The target is a DUF1934 domain-containing protein from Bacillota, or possibly one domain of it.

Target sequence: MRKEVLVTVRGTQTNDFGEQDTIELVTMGSYYLKNSSYYIVYNETELSGMEGTVTSVKAEADKVTVNRMGTSEMKHVFEEGVPDEGSYVTPFGQLFTSVFPRKVEVDLTDVGGSINLEYELALDRQRIGYNELCITVKEV

Starting nanobody binder: QLQLVESGGGLVQAGGSLRLSCTASGSYLLMGWFRQGPGKEREFVAYIISGKSTKYYADSVKGRFTISRDNAKNTLYLQMNSLKSEDTAVYYCAANEYPYISGTVWGKGTRVTVSS

Backbone model:
Amino acid sequence: MRKEVLVTVRGTQTNDFGEQDTIELVTMGSYYLKNSSYYIVYNETELSGMEGTVTSVKAEADKVTVNRMGTSEMKHVFEEGVPDEGSYVTPFGQLFTSVFPRKVEVDLTDVGGSINLEYELALDRQRIGYNELCITVKEV
Amino acid sequence: QLQLVESGGGLVQAGGSLRLSCTASGSYLLMGWFRQGPGKEREFVAYIISGKSTKYYADSVKGRFTISRDNAKNTLYLQMNSLKSEDTAVYYCAANEYPYISGTVWGKGTRVTVSS
Repeated sequence: MRKEVLVTVRGTQTNDFGEQDTIELVTMGSYYLKNSSYYIVYNETELSGMEGTVTSVKAEADKVTVNRMGTSEMKHVFEEGVPDEGSYVTPFGQLFTSVFPRKVEVDLTDVGGSINLEYELALDRQRIGYNELCITVKEV
Repeated sequence: QLQLVESGGGLVQAGGSLRLSCTASGSYLLMGWFRQGPGKEREFVAYIISGKSTKYYADSVKGRFTISRDNAKNTLYLQMNSLKSEDTAVYYCAANEYPYISGTVWGKGTRVTVSS
């Protein structure tokens, strides 16, 4: 059964100069269990810069898949110690992405909870920095 | 969230120079310039990746345009030299903040007109 939930997405990026910045987005979404995986589904807005995109987060016990569909398309799999390679399509061009997940914690139940990801990011083989992504789900 | 404010556009004679500025309200991953000439599609001009020295240019502007930044002011510059009539366009600053959280933020643009 799909539940209406409050989805909080908080990201922190630390660059190679030690400069840190945090962004937090709060939206309404759908939350459900399917085939032993939790799904968090929400529409992106102008505030995120991805209006017209639907984001689906599939959470398994130790693996998280973030999939964006629509006007912005991207898919990455986060599993501790398993590099994931893909492309990052921007107006500047398509860049090669490398994600090195260091922490994948899933603490979800039928009533909500959180996902905590930590990963290193590289673009076109250039290390960008260390990223933290926290997704929180709360029943309304 | 991130806001971008461009300045420095204007009217300049062919062969002249002009410097555009774009000030960002926060951190970014990628930041650069696009332009849209009359009746044309928006096209890439130049960009940088935050914290890296590598600079990227469209072939049409290489050797004439230089992108640079002032970290203290969080400001990106585009120095445009040897300007041609085909450089006439609205120049847009654009930035990407966090690839898995946010997309692309665009400035409102600054008009550059190159007269012959």

The site is mostly strands, where greasy target residues such as I23, M74 and F78 lie among polar ones such as Q13, D21 and R68. It also includes a target loop carrying P91 and F92. Numbering is sequential along each chain, without an antibody scheme. All structures and binding changes here are computed predictions rather than laboratory observations.

Each mutant is made from, and compared with, the best binder so far, called the parent.

## Mutant 1

Does Y to D at position 98 improve binding, or is it a liability?

Result: Neither; it is predicted to be neutral, and the parent stays. Binder Y98 rests against target Q13, D21 and I23 and hydrogen-bonds to D21. Aspartate bonds instead to target Q13, Y119 and N131, apparently an even trade.

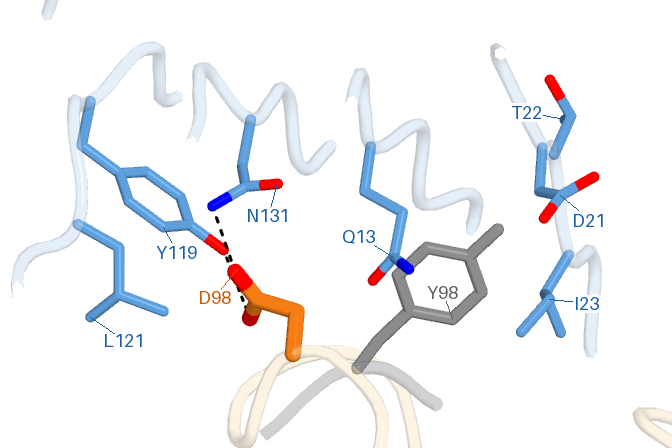
Y to D at position 98, with the old side chain gray, the new one orange, and target residues including Q13, D21 and Y119 blue. These views use one predicted model apiece and draw its polar contacts as dashes; the text counts only contacts that most of the models share.

## Mutant 2

Is it true, as my colleague thinks, that L to F at position 30 weakens binding?

Result: Yes, predicted binding is far poorer, so leucine stays. Binder L30 nestles against target F92 and L95. The mutant cannot be placed reliably on the target, so its contacts are unknown, but the ring may be too bulky for this spot.

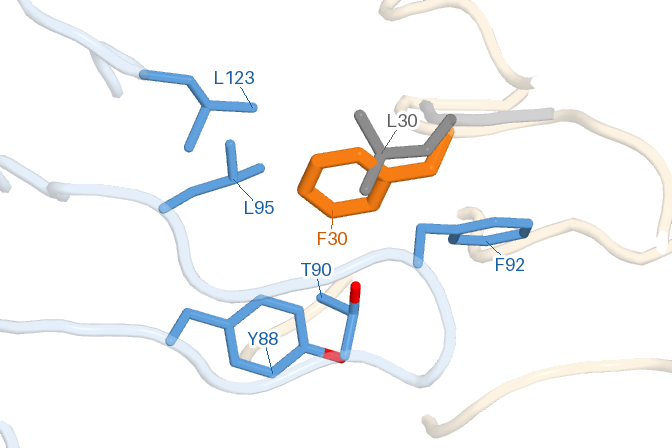
L to F at position 30, with target T90, F92 and L95.

## Mutant 3

Does K to G at position 52 push affinity up or down?

Result: Down, in the prediction, and lysine stays. Binder K52 forms a salt bridge with target D16 and a hydrogen bond to the backbone of target R127. Glycine loses both and only grazes target Q126. New bonds from binder Y47 and T54 to target D124 and Q126 seem not to make up for the missing polar side chain.

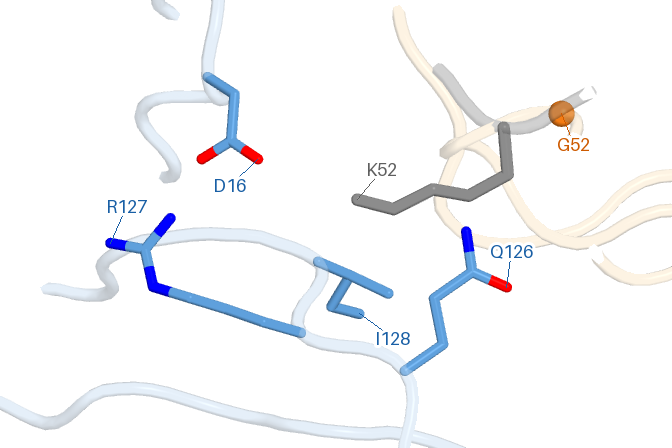
K to G at position 52, with target D16, Q126 and R127.

## Mutant 4

Is Y to N at position 98 an improvement or a liability?

Result: It improves predicted binding, and this mutant becomes the parent. Asparagine gives up the tyrosine's bonds to target D21 and only brushes target Q13, I23, Y119 and N131. Nearby, binder E97 gains target I23, binder Y100 trades target V99 for L133, and binder I101 loses target L25. The asparagine's own contacts do not explain the gain; perhaps a smaller, neutral residue lets the loop settle better.

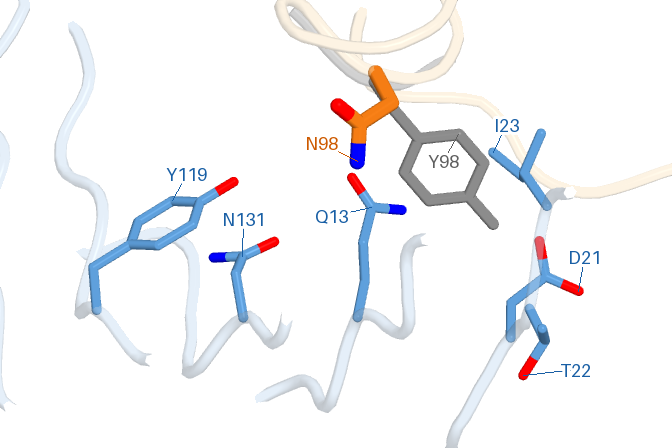
Y to N at position 98, with target Q13, D21 and I23.

## Mutant 5

My colleague expects Y to F at position 100 to weaken binding. Would you agree?

Result: No, this mutant is predicted to bind more strongly and becomes the parent. Both rings sit among target V66, M74, H76, F78 and Y119, with a backbone hydrogen bond to target R68. Phenylalanine touches target V99 in place of L133. The parent's tyrosine hydroxyl has no hydrogen bond to the target, so removing it probably spares the cost of burying a polar group in a greasy pocket.

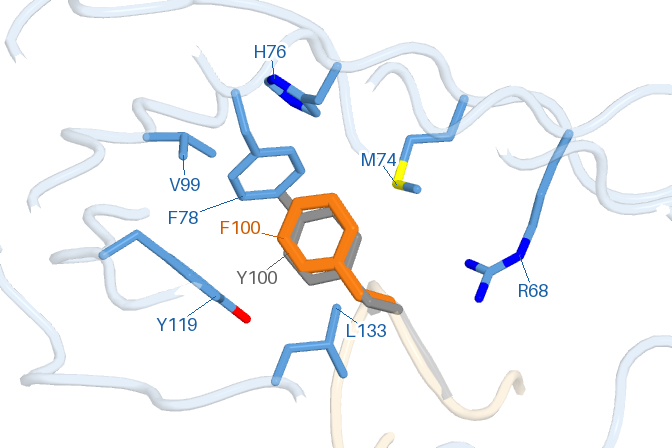
Y to F at position 100, with target M74, H76, F78 and V99.

## Mutant 6

Which way does L to I at position 29 move affinity?

Result: Neither way, the prediction suggests, so the parent stays. Both isomers lie against target L123 and I128. Isoleucine also reaches target Y88, and binder S27 gains a backbone bond to target D21, without evident benefit. Either greasy shape seems to serve.

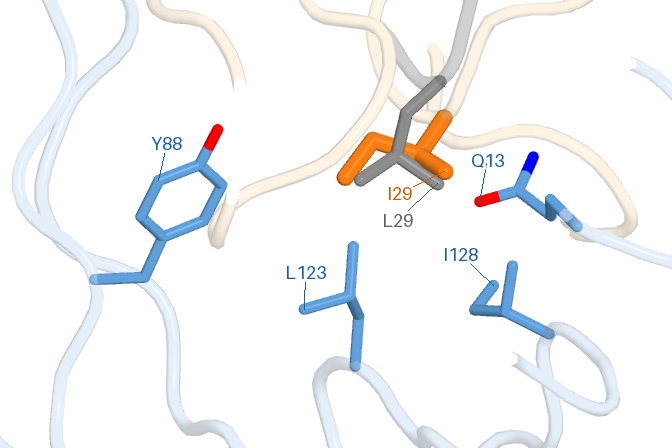
L to I at position 29, with target Y88, L123 and I128.

## Mutant 7

Does A to W at position 94 help binding or hurt it?

Result: It hurts predicted binding badly and is dropped. Binder A94 touches target F92, and tryptophan covers P91 as well. However, binder L30 loses target F92 and binder I101 loses target G11. The large ring probably displaces neighbouring packing, which new polar contacts from binder K52 and Y56 do not offset.

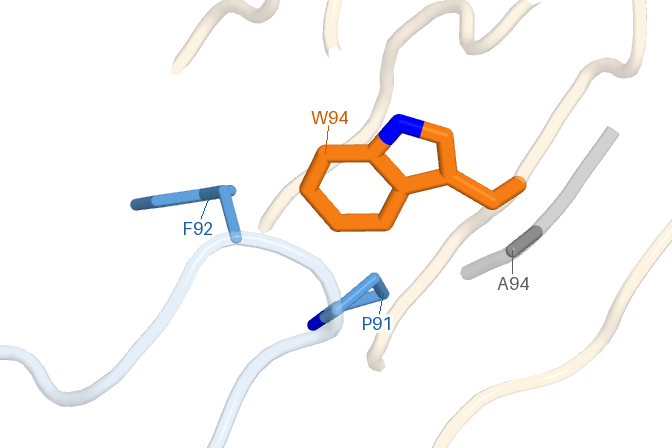
A to W at position 94, with target P91 and F92.

## Mutant 8

Is binding poorer, as my colleague suspects, with Y to F at position 47, N to F at position 96, S to V at position 102 and G to S at position 103 together?

Result: Yes, it is predicted to be much poorer, and none is kept. The binder shifts on the target. Its residue 47 moves from target F92 to Q126, and its residue 96 swaps a hydrogen bond to target Y88 for packing against L95 and L123. Binder V102 meets target I23 and S48, and binder S103 keeps the backbone bond to S48, but binder L29 loses target L123 and I128. No single replacement can be blamed.

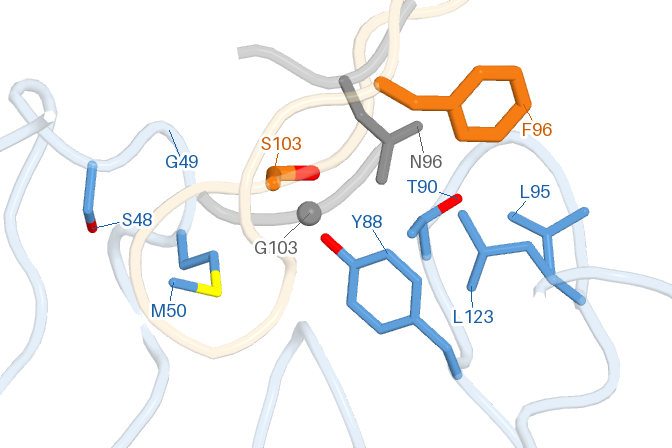
N to F at position 96 and G to S at position 103, with the old binder laid onto the new pose beside target S48, Y88, L95 and L123.

## Mutant 9

In your opinion, does F to T at position 100 raise or lower affinity?

Result: It lowers computed affinity sharply, so phenylalanine stays. Threonine keeps the backbone bond to target R68 and adds a hydrogen bond to target Y119, but loses target V66, M74, H76, F78 and V99. A small polar side chain probably leaves the pocket largely empty.

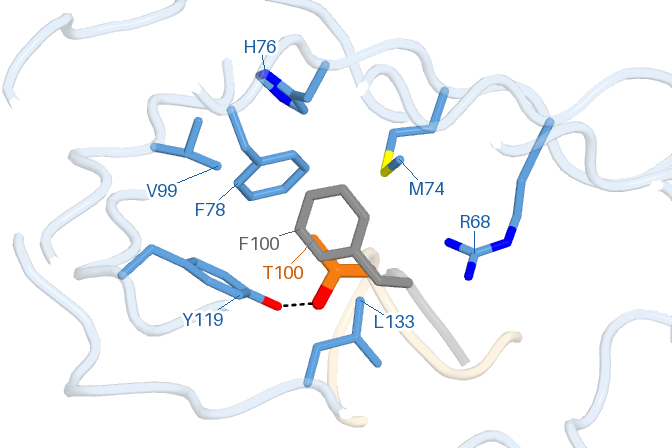
F to T at position 100, with target R68, M74, F78 and Y119.

## Mutant 10

Does N to D at position 98 improve binding, or is it a liability?

Result: It is a predicted liability, and asparagine stays. Binder N98 hydrogen-bonds to target Q13 in this parent, whereas aspartate bonds to target Y119 and N131. Its negative charge may be costly near target D21, which would also explain why aspartate only matches tyrosine while asparagine surpasses it.

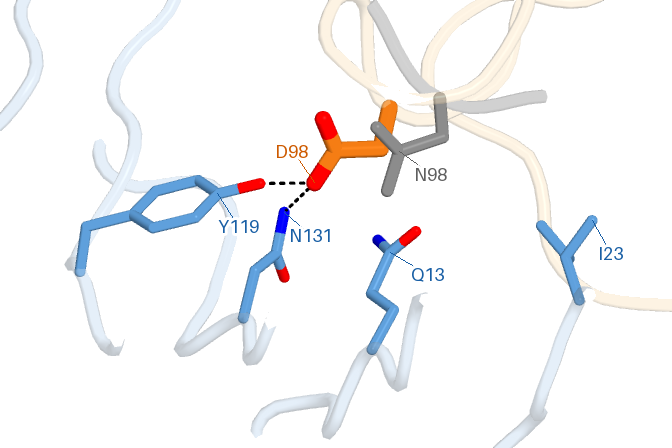
N to D at position 98, with target Q13, Y119 and N131.

## Mutant 11

Is it true that the mutant with T to V at position 104 binds more poorly than the parent?

Result: Yes, by a wide predicted margin, so threonine stays. Binder T104 leans on target P91. The similarly sized valine adds target F92, while binder L30 loses target T90. These small changes hardly explain the drop, though the threonine hydroxyl may support the binder loop's shape.

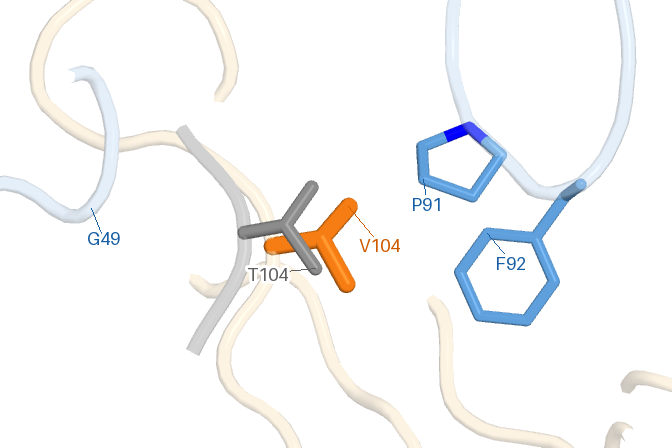
T to V at position 104, with target G49, P91 and F92.

## Mutant 12

Does K to R at position 52 send affinity up or down?

Result: Neither, it seems; modelled affinity is comparable, and the parent stays. Both residues rest against target Q126. Lysine bonds to the target backbone at R127, and arginine at L123 and Q126, so one long, positive side chain apparently substitutes for the other.

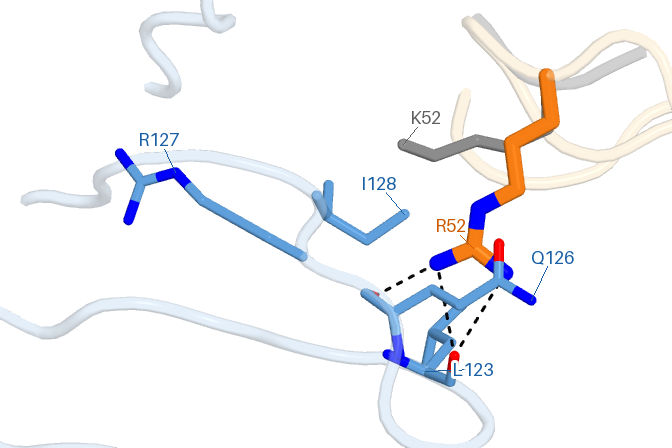
K to R at position 52, with target L123, Q126 and R127.

## Mutant 13

Is F to L at position 100 a help or a hindrance?

Result: It hinders predicted binding and is dropped. Leucine retains target M74, F78 and Y119 and the backbone bond to R68, but no longer reaches target V66, H76 or V99. Greasiness alone seems insufficient in a pocket that suits a broad, flat ring.

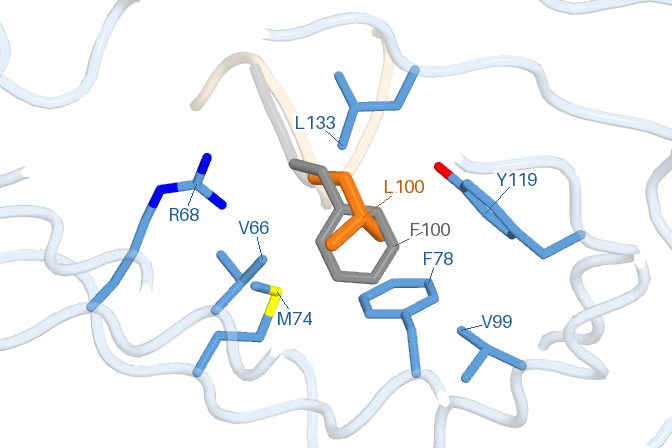
F to L at position 100, with target V66, M74, F78 and V99.

## Mutant 14

Do L to I at position 29, K to S at position 52, T to S at position 54 and I to V at position 101 together weaken binding, as my colleague thinks?

Result: No, predicted binding is stronger, and all four pass into the new parent. Binder residue 29 trades target I128 for Y88. Binder S52 hydrogen-bonds to target Q126 instead of the R127 backbone, while binder residue 54 still only skims Q126. Binder V101 keeps target I23 and exchanges G11 and L133 for V9.

Elsewhere, binder L30 gains target L123, and binder E97 and N98 make new contacts with target Q13. The credit cannot be divided, although the replacement at position 29 is neutral alone.

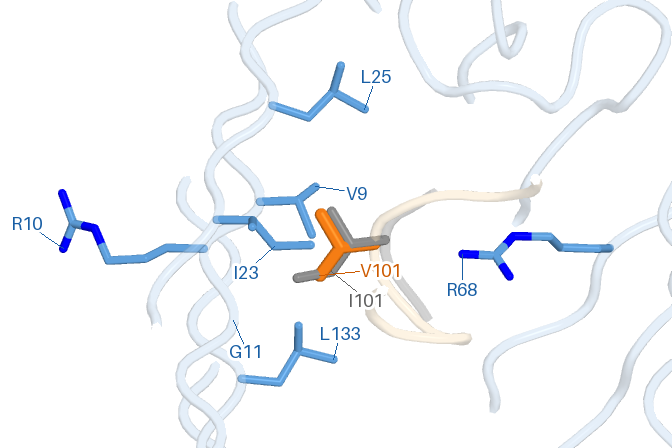
I to V at position 101, with target V9, G11, I23 and L133.

## Mutant 15

Would you say G to A at position 51 pushes affinity up or down?

Result: Neither; expected affinity is about the same, and glycine stays. Binder G51 has no lasting contact with the target. Alanine's methyl reaches target I128, but binder I29 loses target Y88, and the two effects may cancel.

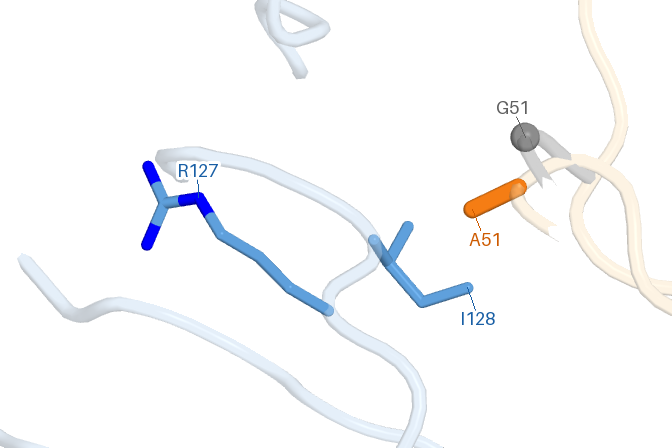
G to A at position 51, with target R127 and I128.

## Mutant 16

Does N to T at position 98 benefit binding or set it back?

Result: It sets predicted binding back, so asparagine stays. Binder N98 lies against target Q13, which threonine merely brushes, and binder E97 loses its backbone bond to the same residue. Threonine branches close to the backbone and may fit this loop less well than the amide.

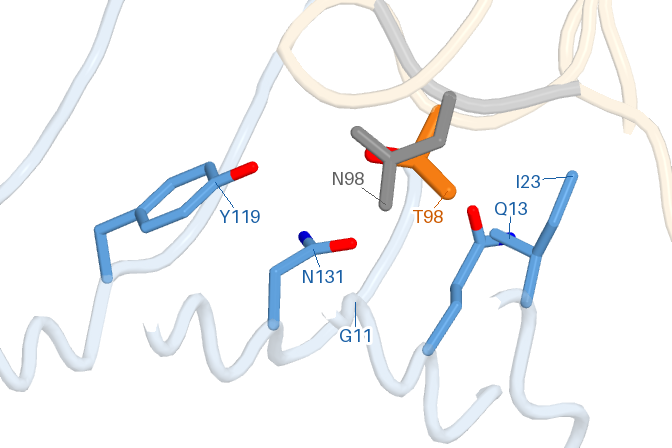
N to T at position 98, with target Q13, I23 and N131.

## Mutant 17

My colleague thinks S to G at position 102 makes binding poorer. What is your opinion?

Result: The prediction agrees with your colleague, and serine stays. Both residues make only glancing contact around target S48, M50 and Y88. With glycine, binder L30 loses target L123, binder I49 loses target L95, and binder E97 loses its bond to target Q13, although binder N96 and N98 gain contacts. The cost may be indirect, through a more flexible loop.

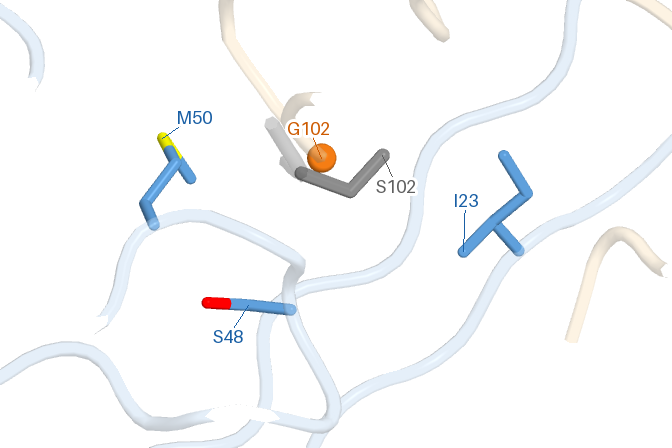
S to G at position 102, with target I23, S48 and M50.

## The final design

The best design overall is mutant 14, predicted to bind far better than the starting nanobody. It carries Y to N at position 98, Y to F at position 100 and its own four replacements.

Final sequence: QLQLVESGGGLVQAGGSLRLSCTASGSYILMGWFRQGPGKEREFVAYIISGSSSKYYADSVKGRFTISRDNAKNTLYLQMNSLKSEDTAVYYCAANENPFVSGTVWGKGTRVTVSS

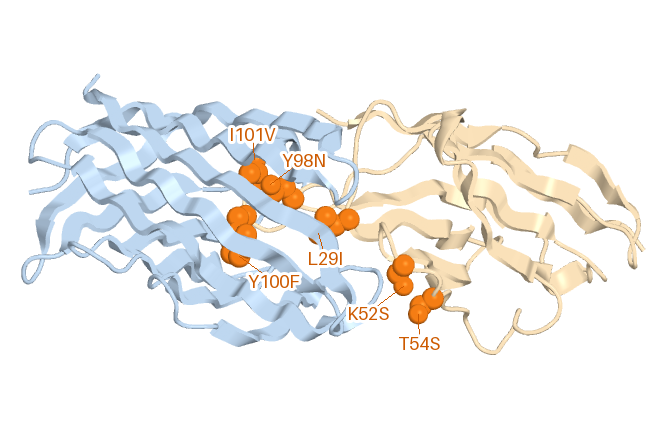
The whole final complex, with the target pale blue, the binder pale orange and the side chains that differ from the start as orange spheres.

## What does this target want from a binder?

The predictions favor phenylalanine at binder position 100, filling the pocket around target M74, F78 and Y119; tyrosine, leucine and threonine all fare worse. The backbone of binder P99 and F100 bonds to target R68, and that of binder G103 and T104 to target S48 and G49. Along this binder loop, the predictions prefer asparagine at 98, serine over glycine at 102, and threonine over valine at 104.

A second patch surrounds target P91 and F92 with binder L30, F34, F44, Y47, A94 and W106. Here the predictions favor leucine at 30 and alanine at 94 over large rings. Binder position 29 accepts leucine or isoleucine, and position 52 seems to need a side chain able to hydrogen-bond near target Q126.

The predictions thus argue against added bulk beside target F92, an underfilled pocket, a negative charge in place of binder N98, and glycine at binder position 52 or 102.